The starting design is a nanobody (VHH) modeled against the tRNA intron endonuclease catalytic domain-containing protein from Acidilobus. Structures and outcomes here are all computed, so read every change in binding as a prediction.

Target sequence: MPESPSDPYEEAYSLIKEKGDWLGALNALEKRQADFVLFLVYYDLKRRGKRVRLGPRPRTLLLEDRPGKIAEVLVLSEGTIVRPLEIAEWSRLAVSDSHDPVVAVVDESGGVTYYEARTVKELT

Starting nanobody: QVQLQESGGGLVQPGGSLRLSCAASGSPVRLYIIGWYRQPPGKQREWVATITPDDIIQYADSVKGRFAISRDNAKNTVYLQMNDLKPEDTAVYYCNALRLRRVSWGQGTQVTVSS

Co-folded model of the target and the binder:
Amino acid sequence: MPESPSDPYEEAYSLIKEKGDWLGALNALEKRQADFVLFLVYYDLKRRGKRVRLGPRPRTLLLEDRPGKIAEVLVLSEGTIVRPLEIAEWSRLAVSDSHDPVVAVVDESGGVTYYEARTVKELT
Amino acid sequence: QVQLQESGGGLVQPGGSLRLSCAASGSPVRLYIIGWYRQPPGKQREWVATITPDDIIQYADSVKGRFAISRDNAKNTVYLQMNDLKPEDTAVYYCNALRLRRVSWGQGTQVTVSS
């Protein structure tokens, strides 16, 4: 039996991978109240062959590049207003969970750019 | 907000060809995931082809090898070249433009394949 689609992001990914049906993927995500912007990053990482799952904090994903090497990806779109302290606090929490903090920015065309977001203590 | 207008539909004999156009205005078409869909008489709308901003192209199995999607950024237009047309291809053809969570549709163009 196929596994129950408890993960709307994997369901949407399959619609695009197998059928190219982006409208169907959007509709499936909206039906389950999932975040389409988060999905764009999920899709970008999955199509690059990465292991990706939902992260522990809102708007985050976990990317496992190798066993035990986990990045936590915070997803932001252009036009999203964030305060710098929110990024700093999120980064600290990710590090405390042994995740490498990464910010993904989704532009207006759906392109994704990735930035390392670790605290830098010494700049001399 | 992007606005879309399809054109190029018509009556054609089996084995014939048509080229549909999806002309965009108000925004560059290259920013959008563009899909072609069709609605056969009395049936639900079905997906036909997709082109993404980074030129990933996919087709439904029923049209693979006969249809070709392309984008001309200078003309702000996406095309669907339809070859070896069959009566089963008879439908109203729609394009849509998807960016993030927004979907814009064209009005549709009728394609009829009949003797």

Residues are numbered sequentially along each chain, without an antibody numbering scheme. The nanobody's framework covers the target's K19 to L23 stretch: W47 lies against K19, G20 and D21, Y37 hydrogen-bonds to D21 and the L23 backbone, and W105 meets L23. In CDR1, I33 rests on target W22. In CDR2, T50 hydrogen-bonds to the backbone of target G20, and Q58 to that of I16 and K17. From CDR3, L98 contacts target W22, L26 and F36, V103 contacts L23, and R99 forms a salt bridge with E108. This design is the current lead until a mutant surpasses it.

The first mutant, T50→Y, replaces the CDR2 threonine that bonds to the target's G20 backbone. It underperforms badly in silico, and the model finds no reliable way to dock it. A tyrosine ring probably cannot fit where the small threonine approaches the target's main chain.

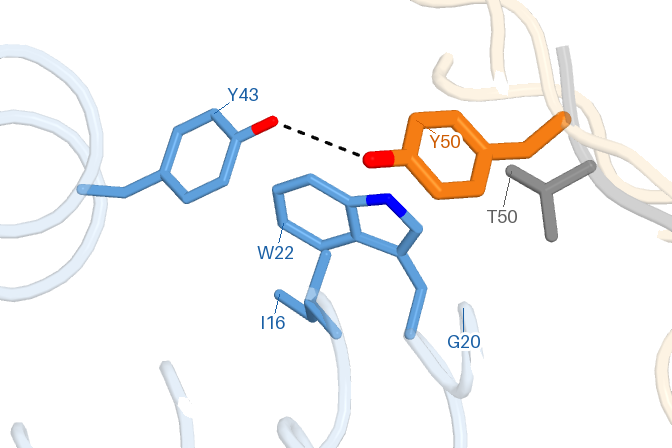
T50→Y near target I16, G20, W22 and Y43, with the old side chain gray, the new one orange and target residues blue. Dashes in these pictures mark polar contacts in a single prediction; only those that persist from model to model count as bonds in the text.

L100→Y alters a CDR3 leucine that grazes target F36, L40 and V106 to E108. Computed binding is about level. The tyrosine settles against E108 alone, apparently adding too little to matter, and the mutation is not kept.

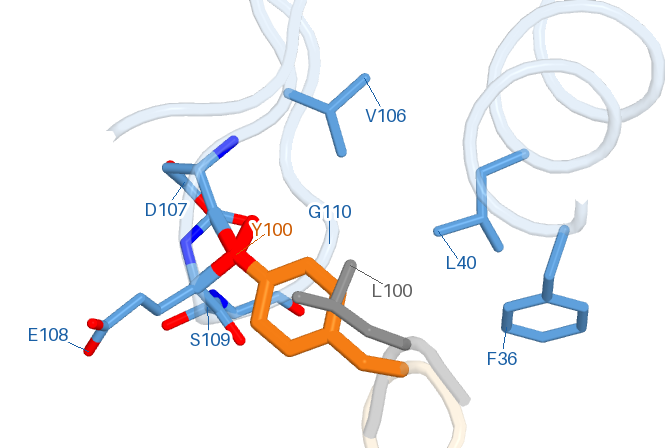
L100→Y beside target F36, L40 and V106 to G110.

I33→V shortens the CDR1 side chain resting on target W22. The computed effect is neutral, and the lead keeps isoleucine. Valine still reaches W22, although nanobody R99 loses touch with target S109. The extra methyl group of isoleucine seems dispensable.

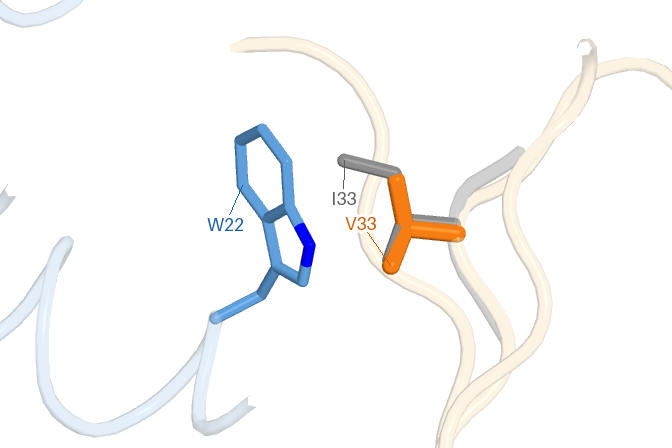
I33→V next to target W22.

In CDR2, D54→I removes an aspartate at the edge of contact with target R47. Computed binding goes down. Isoleucine also just brushes R47, and a hydrophobic group is likely a poorer neighbor for that positive charge.

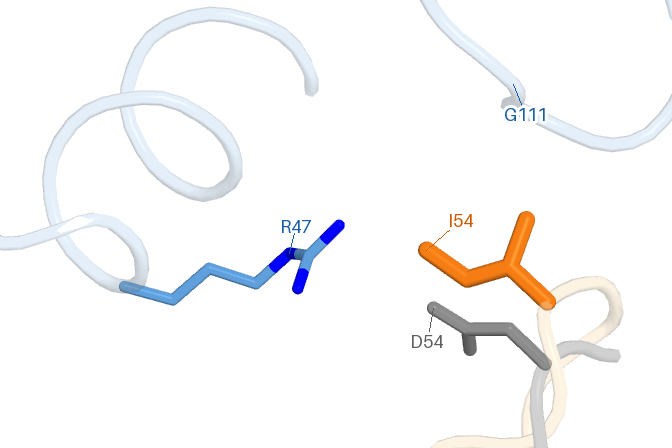
D54→I with target R47 and G111.

D54→T puts a small polar residue in place of the same aspartate near R47. This mutant matches the lead in silico and is not adopted. Threonine makes no lasting target contact, and nanobody R99 slips off S109. Together, the two mutations suggest that polarity matters more than charge at position 54 at this stage.

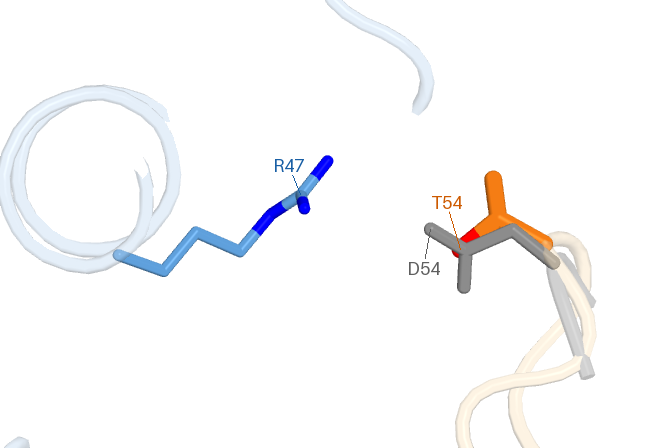
D54→T with target R47.

L31→T changes a CDR1 leucine that only skims target S109. The mutation is computed to be favorable, and this mutant becomes the current lead. Threonine sits snugly against S109, plausibly because a short, hydroxyl-bearing side chain suits this polar loop better than leucine does.

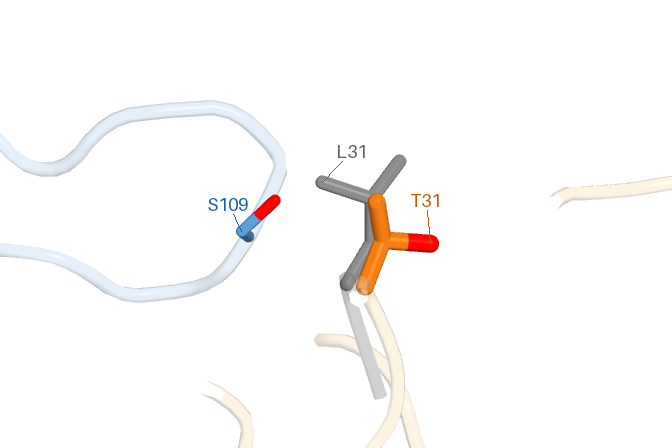
L31→T beside target S109.

The next mutant combines L100→Y and R102→D in CDR3. L100 loosely borders the target surface around F36, V37 and E108, while R102 has no persistent partner there. Computed binding hardly moves, so neither mutation is retained. Tyrosine now contacts F36, V37, S77 and E108, and D102 stays clear of the target. Broader contact does not by itself guarantee a predicted gain.

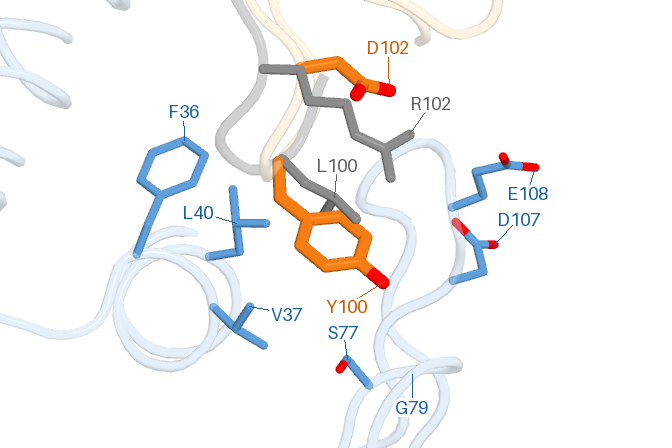
L100→Y and R102→D, with target F36, V37, L40, S77, D107 and E108.

I56→T is paired with R102→D. I56, in CDR2, leans on target R47, and R102 again has no regular contact. The pair outperforms the current lead in silico, and both mutations are carried forward. T56 touches R47 only lightly and D102 engages nothing, so the contacts do not explain the gain. Less exposed hydrophobic surface or a lower positive charge could contribute, but neither mutation is tested alone.

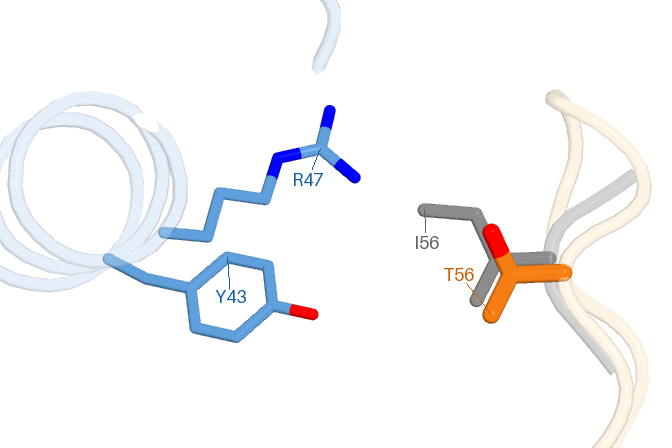
I56→T with target Y43 and R47.

I33→L and L100→F together replace the residues lying against target W22 and E108, respectively. Computed binding falls steeply. L33 still meets W22, and F100 meets V37 and E108, so no missing contact accounts for the drop. Either side chain may be the wrong shape for its site.

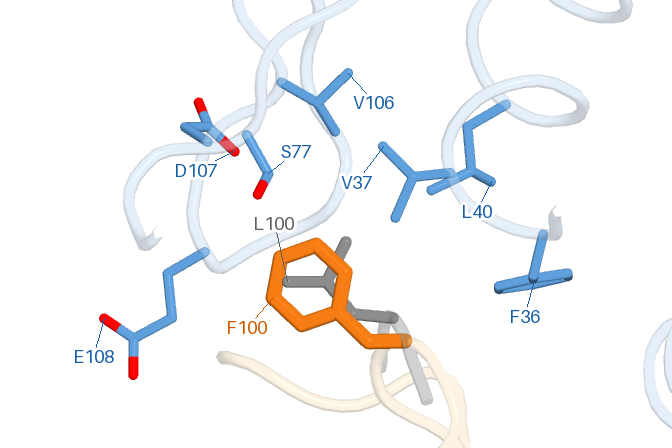
L100→F among target F36, V37, L40, S77 and V106 to E108.

T50→W and V103→E change the hydrogen-bond partner of target G20 and a CDR3 neighbor of target L23. The combination is computed to be strongly unfavorable, and no dependable bound arrangement emerges. Tryptophan may crowd position 50 as tyrosine seems to, while glutamate would bring a charge up to a leucine. Either could be responsible.

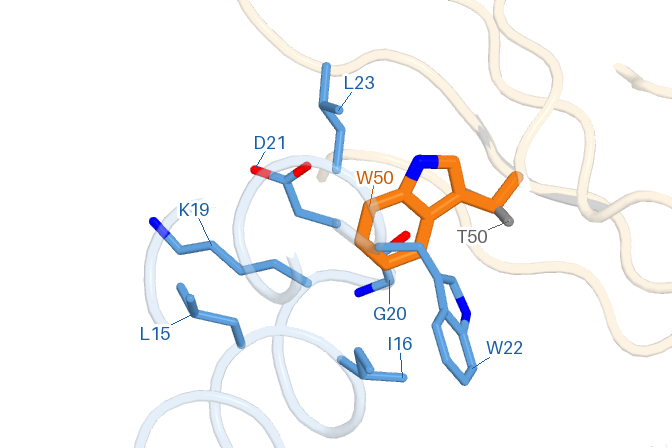
T50→W, overlaid on the earlier design's pose, with target I16 and K19 to L23.

T31→L and D102→R restore two starting residues, replacing the threonine against target S109 and an aspartate without a target partner. The mutant underperforms by a wide margin in silico. L31 only skims S109 and R102 remains unengaged, although nanobody R99 gains a hydrogen bond to the E108 backbone. The loss agrees with the earlier benefit of T31, but position 102 may share in it.

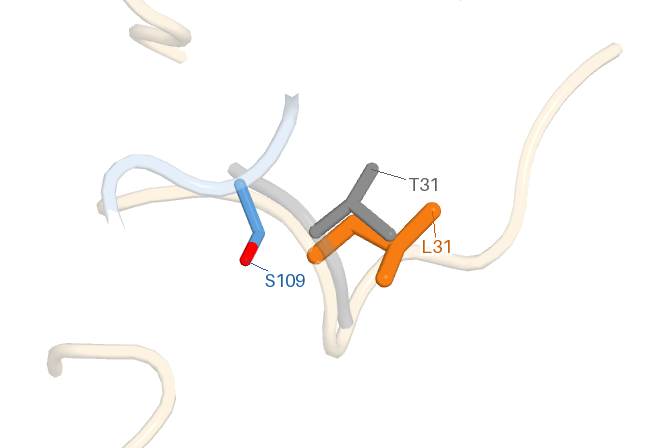
T31→L beside target S109.

T31→V comes with L100→N, changing the residues that contact target S109 and E108, respectively. Computed binding goes down sharply. V31 leaves the target, and N100 makes only glancing contacts. Nanobody R101 reaches F36, but R99 loses both its packing and its salt bridge with E108. The mutations appear to loosen the hold on this target loop, though their shares cannot be separated.

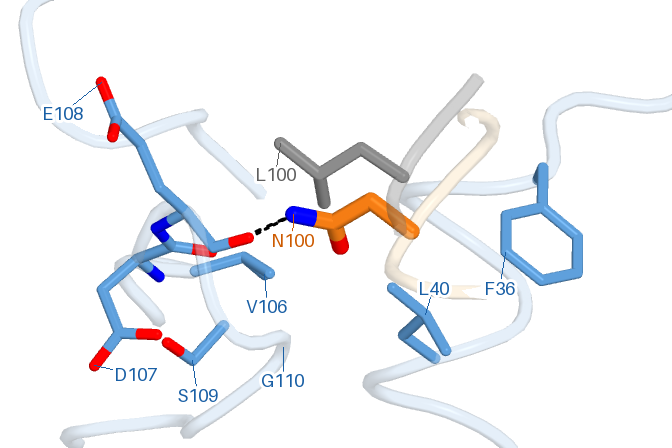
N100 from L100→N, with target F36, L40 and V106 to G110.

L100→Y is next combined with R101→S. In the current lead, L100 lies against target E108, and R101 forms a salt bridge with target D35. Computed binding goes up, and the lead takes both mutations. Y100 spreads across F36, V37, L40, S77, V106 and E108 and hydrogen-bonds to the E78 backbone. S101 makes no steady contact, while nanobody L98 shifts from W22 to L23 and L26. Since tyrosine brought no gain in earlier mutants, giving up the D35 bridge may let CDR3 seat the ring more fully. The mutations already adopted could also matter.

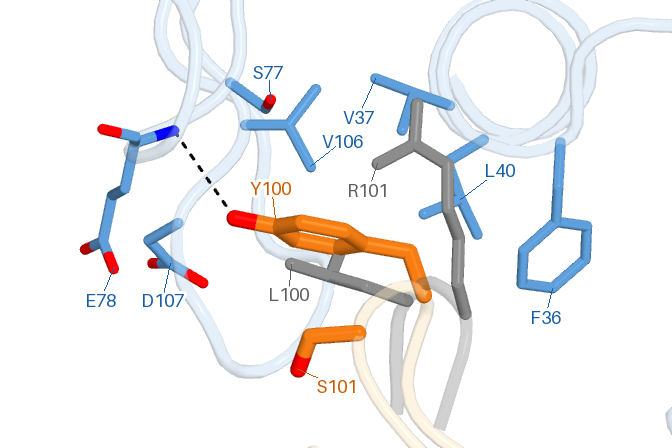
L100→Y and R101→S, with target F36, V37, L40, S77, E78, V106 and D107.

D54→A and R99→V replace residues that now both form salt bridges, with target R47 and E108, respectively. This pair is computed to be highly unfavorable. A54 loses contact and V99 hardly reaches E108. Nanobody L98 abandons L23, L26 and F36 for W22, although Y100 adds contacts at V106 and D107. The lost charge pairs and the displaced L98 are plausible causes, with neither mutation isolated.

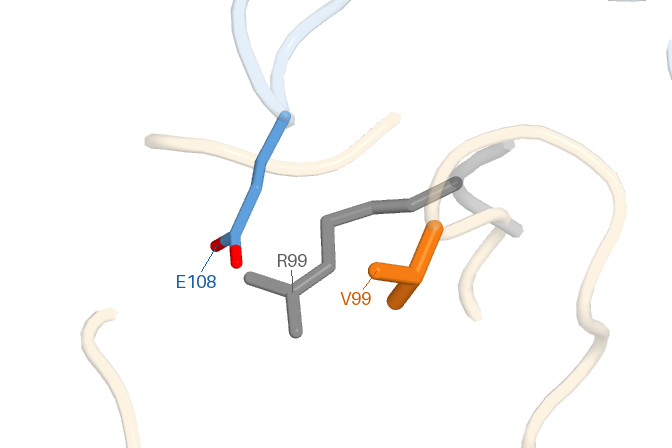
R99→V next to target E108.

I33→L, on its own, swaps the residue on target W22 for its isomer. It underperforms in silico. Leucine keeps the W22 contact, but nanobody L98 moves from L23 to W22. Because valine was tolerated, position 33 may prefer a β-branched side chain, one that forks next to the backbone. This could also explain part of the earlier loss with I33→L and L100→F.

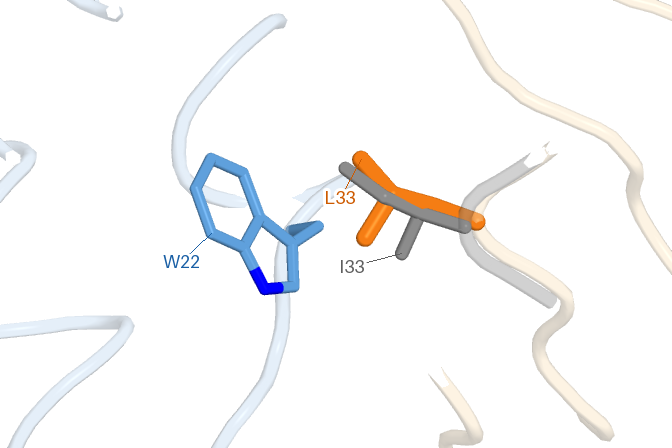
I33→L next to target W22.

T50→N and L98→I change the residue bonded to target G20 and the leucine nestled among target L23, L26 and F36. A large drop in computed binding follows. N50 preserves the G20 bond, while I98 trades L26 for W22. Nanobody Y100 loses F36, L40 and its E78 bond, despite a new bond to the D107 backbone, and V103 regains L23. Altered branching at position 98 may unseat the tyrosine, but N50 cannot be cleared of a role.

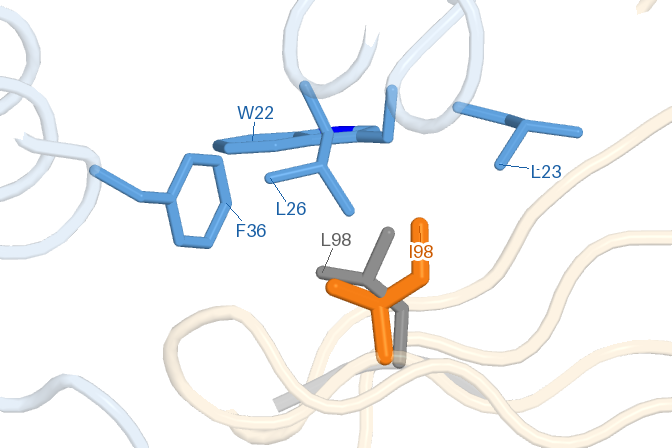
L98→I among target W22, L23, L26 and F36.

T31→V alone exchanges a hydroxyl for a methyl group on a residue that now only brushes target E108 and S109. The mutation is computed to be very unfavorable. Valine makes the same faint contacts, yet nanobody Y100 loses F36, V37 and S77 while gaining a D107 backbone bond, and V103 returns to L23. As leucine also fares worse than threonine here, the hydroxyl probably matters, perhaps by indirectly steadying CDR3.

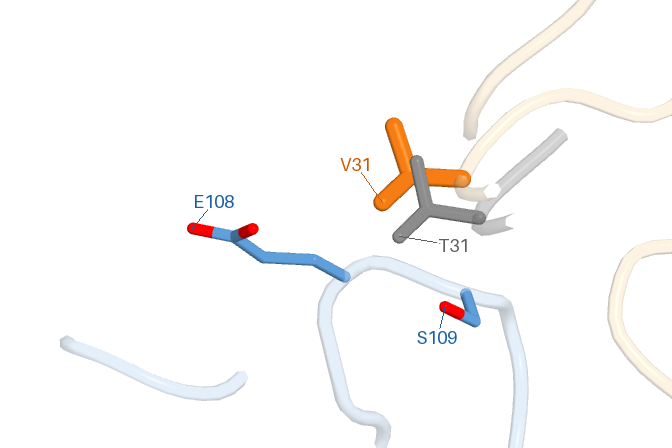
T31→V beside target E108 and S109.

The best design overall carries L31→T, I56→T, L100→Y, R101→S and R102→D. It far outperforms the starting nanobody in silico, and its interface is modeled with confidence.

Final nanobody: QVQLQESGGGLVQPGGSLRLSCAASGSPVRTYIIGWYRQPPGKQREWVATITPDDTIQYADSVKGRFAISRDNAKNTVYLQMNDLKPEDTAVYYCNALRYSDVSWGQGTQVTVSS

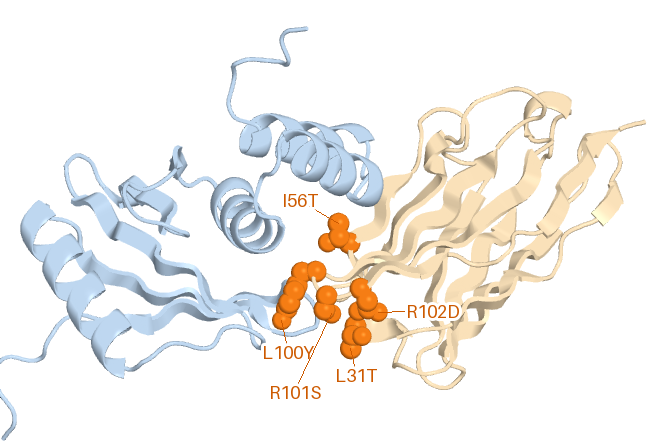
The final complex, with the target pale blue, the nanobody pale orange and side chains that differ from the start as orange spheres.

The predictions favor a binder that covers the target's I16 to L23 region with Y37, W47, Q58 and W105, none of which is varied here, and with a small threonine at position 50 bonded to G20. Target W22 is suited by isoleucine or valine at binder position 33. In CDR3, the favored arrangement has L98 against target L23, L26 and F36, with Y100 spanning the F36, V37 and L40 surface and bonding to the E78 backbone, alongside serine at 101.

Around the rim, the models favor polar side chains: threonine at 31 near target S109, R99 paired with target E108, and D54 paired with target R47. T56 and D102 help as a pair, for reasons that remain unclear. The predictions argue against aromatic bulk at 50, leucine at 33, and hydrophobic residues at 31 or 54. Valine at 99, isoleucine at 98, asparagine at 50, glutamate at 103, and phenylalanine or asparagine at 100 also call for caution, although each appears only in an unfavorable double mutant.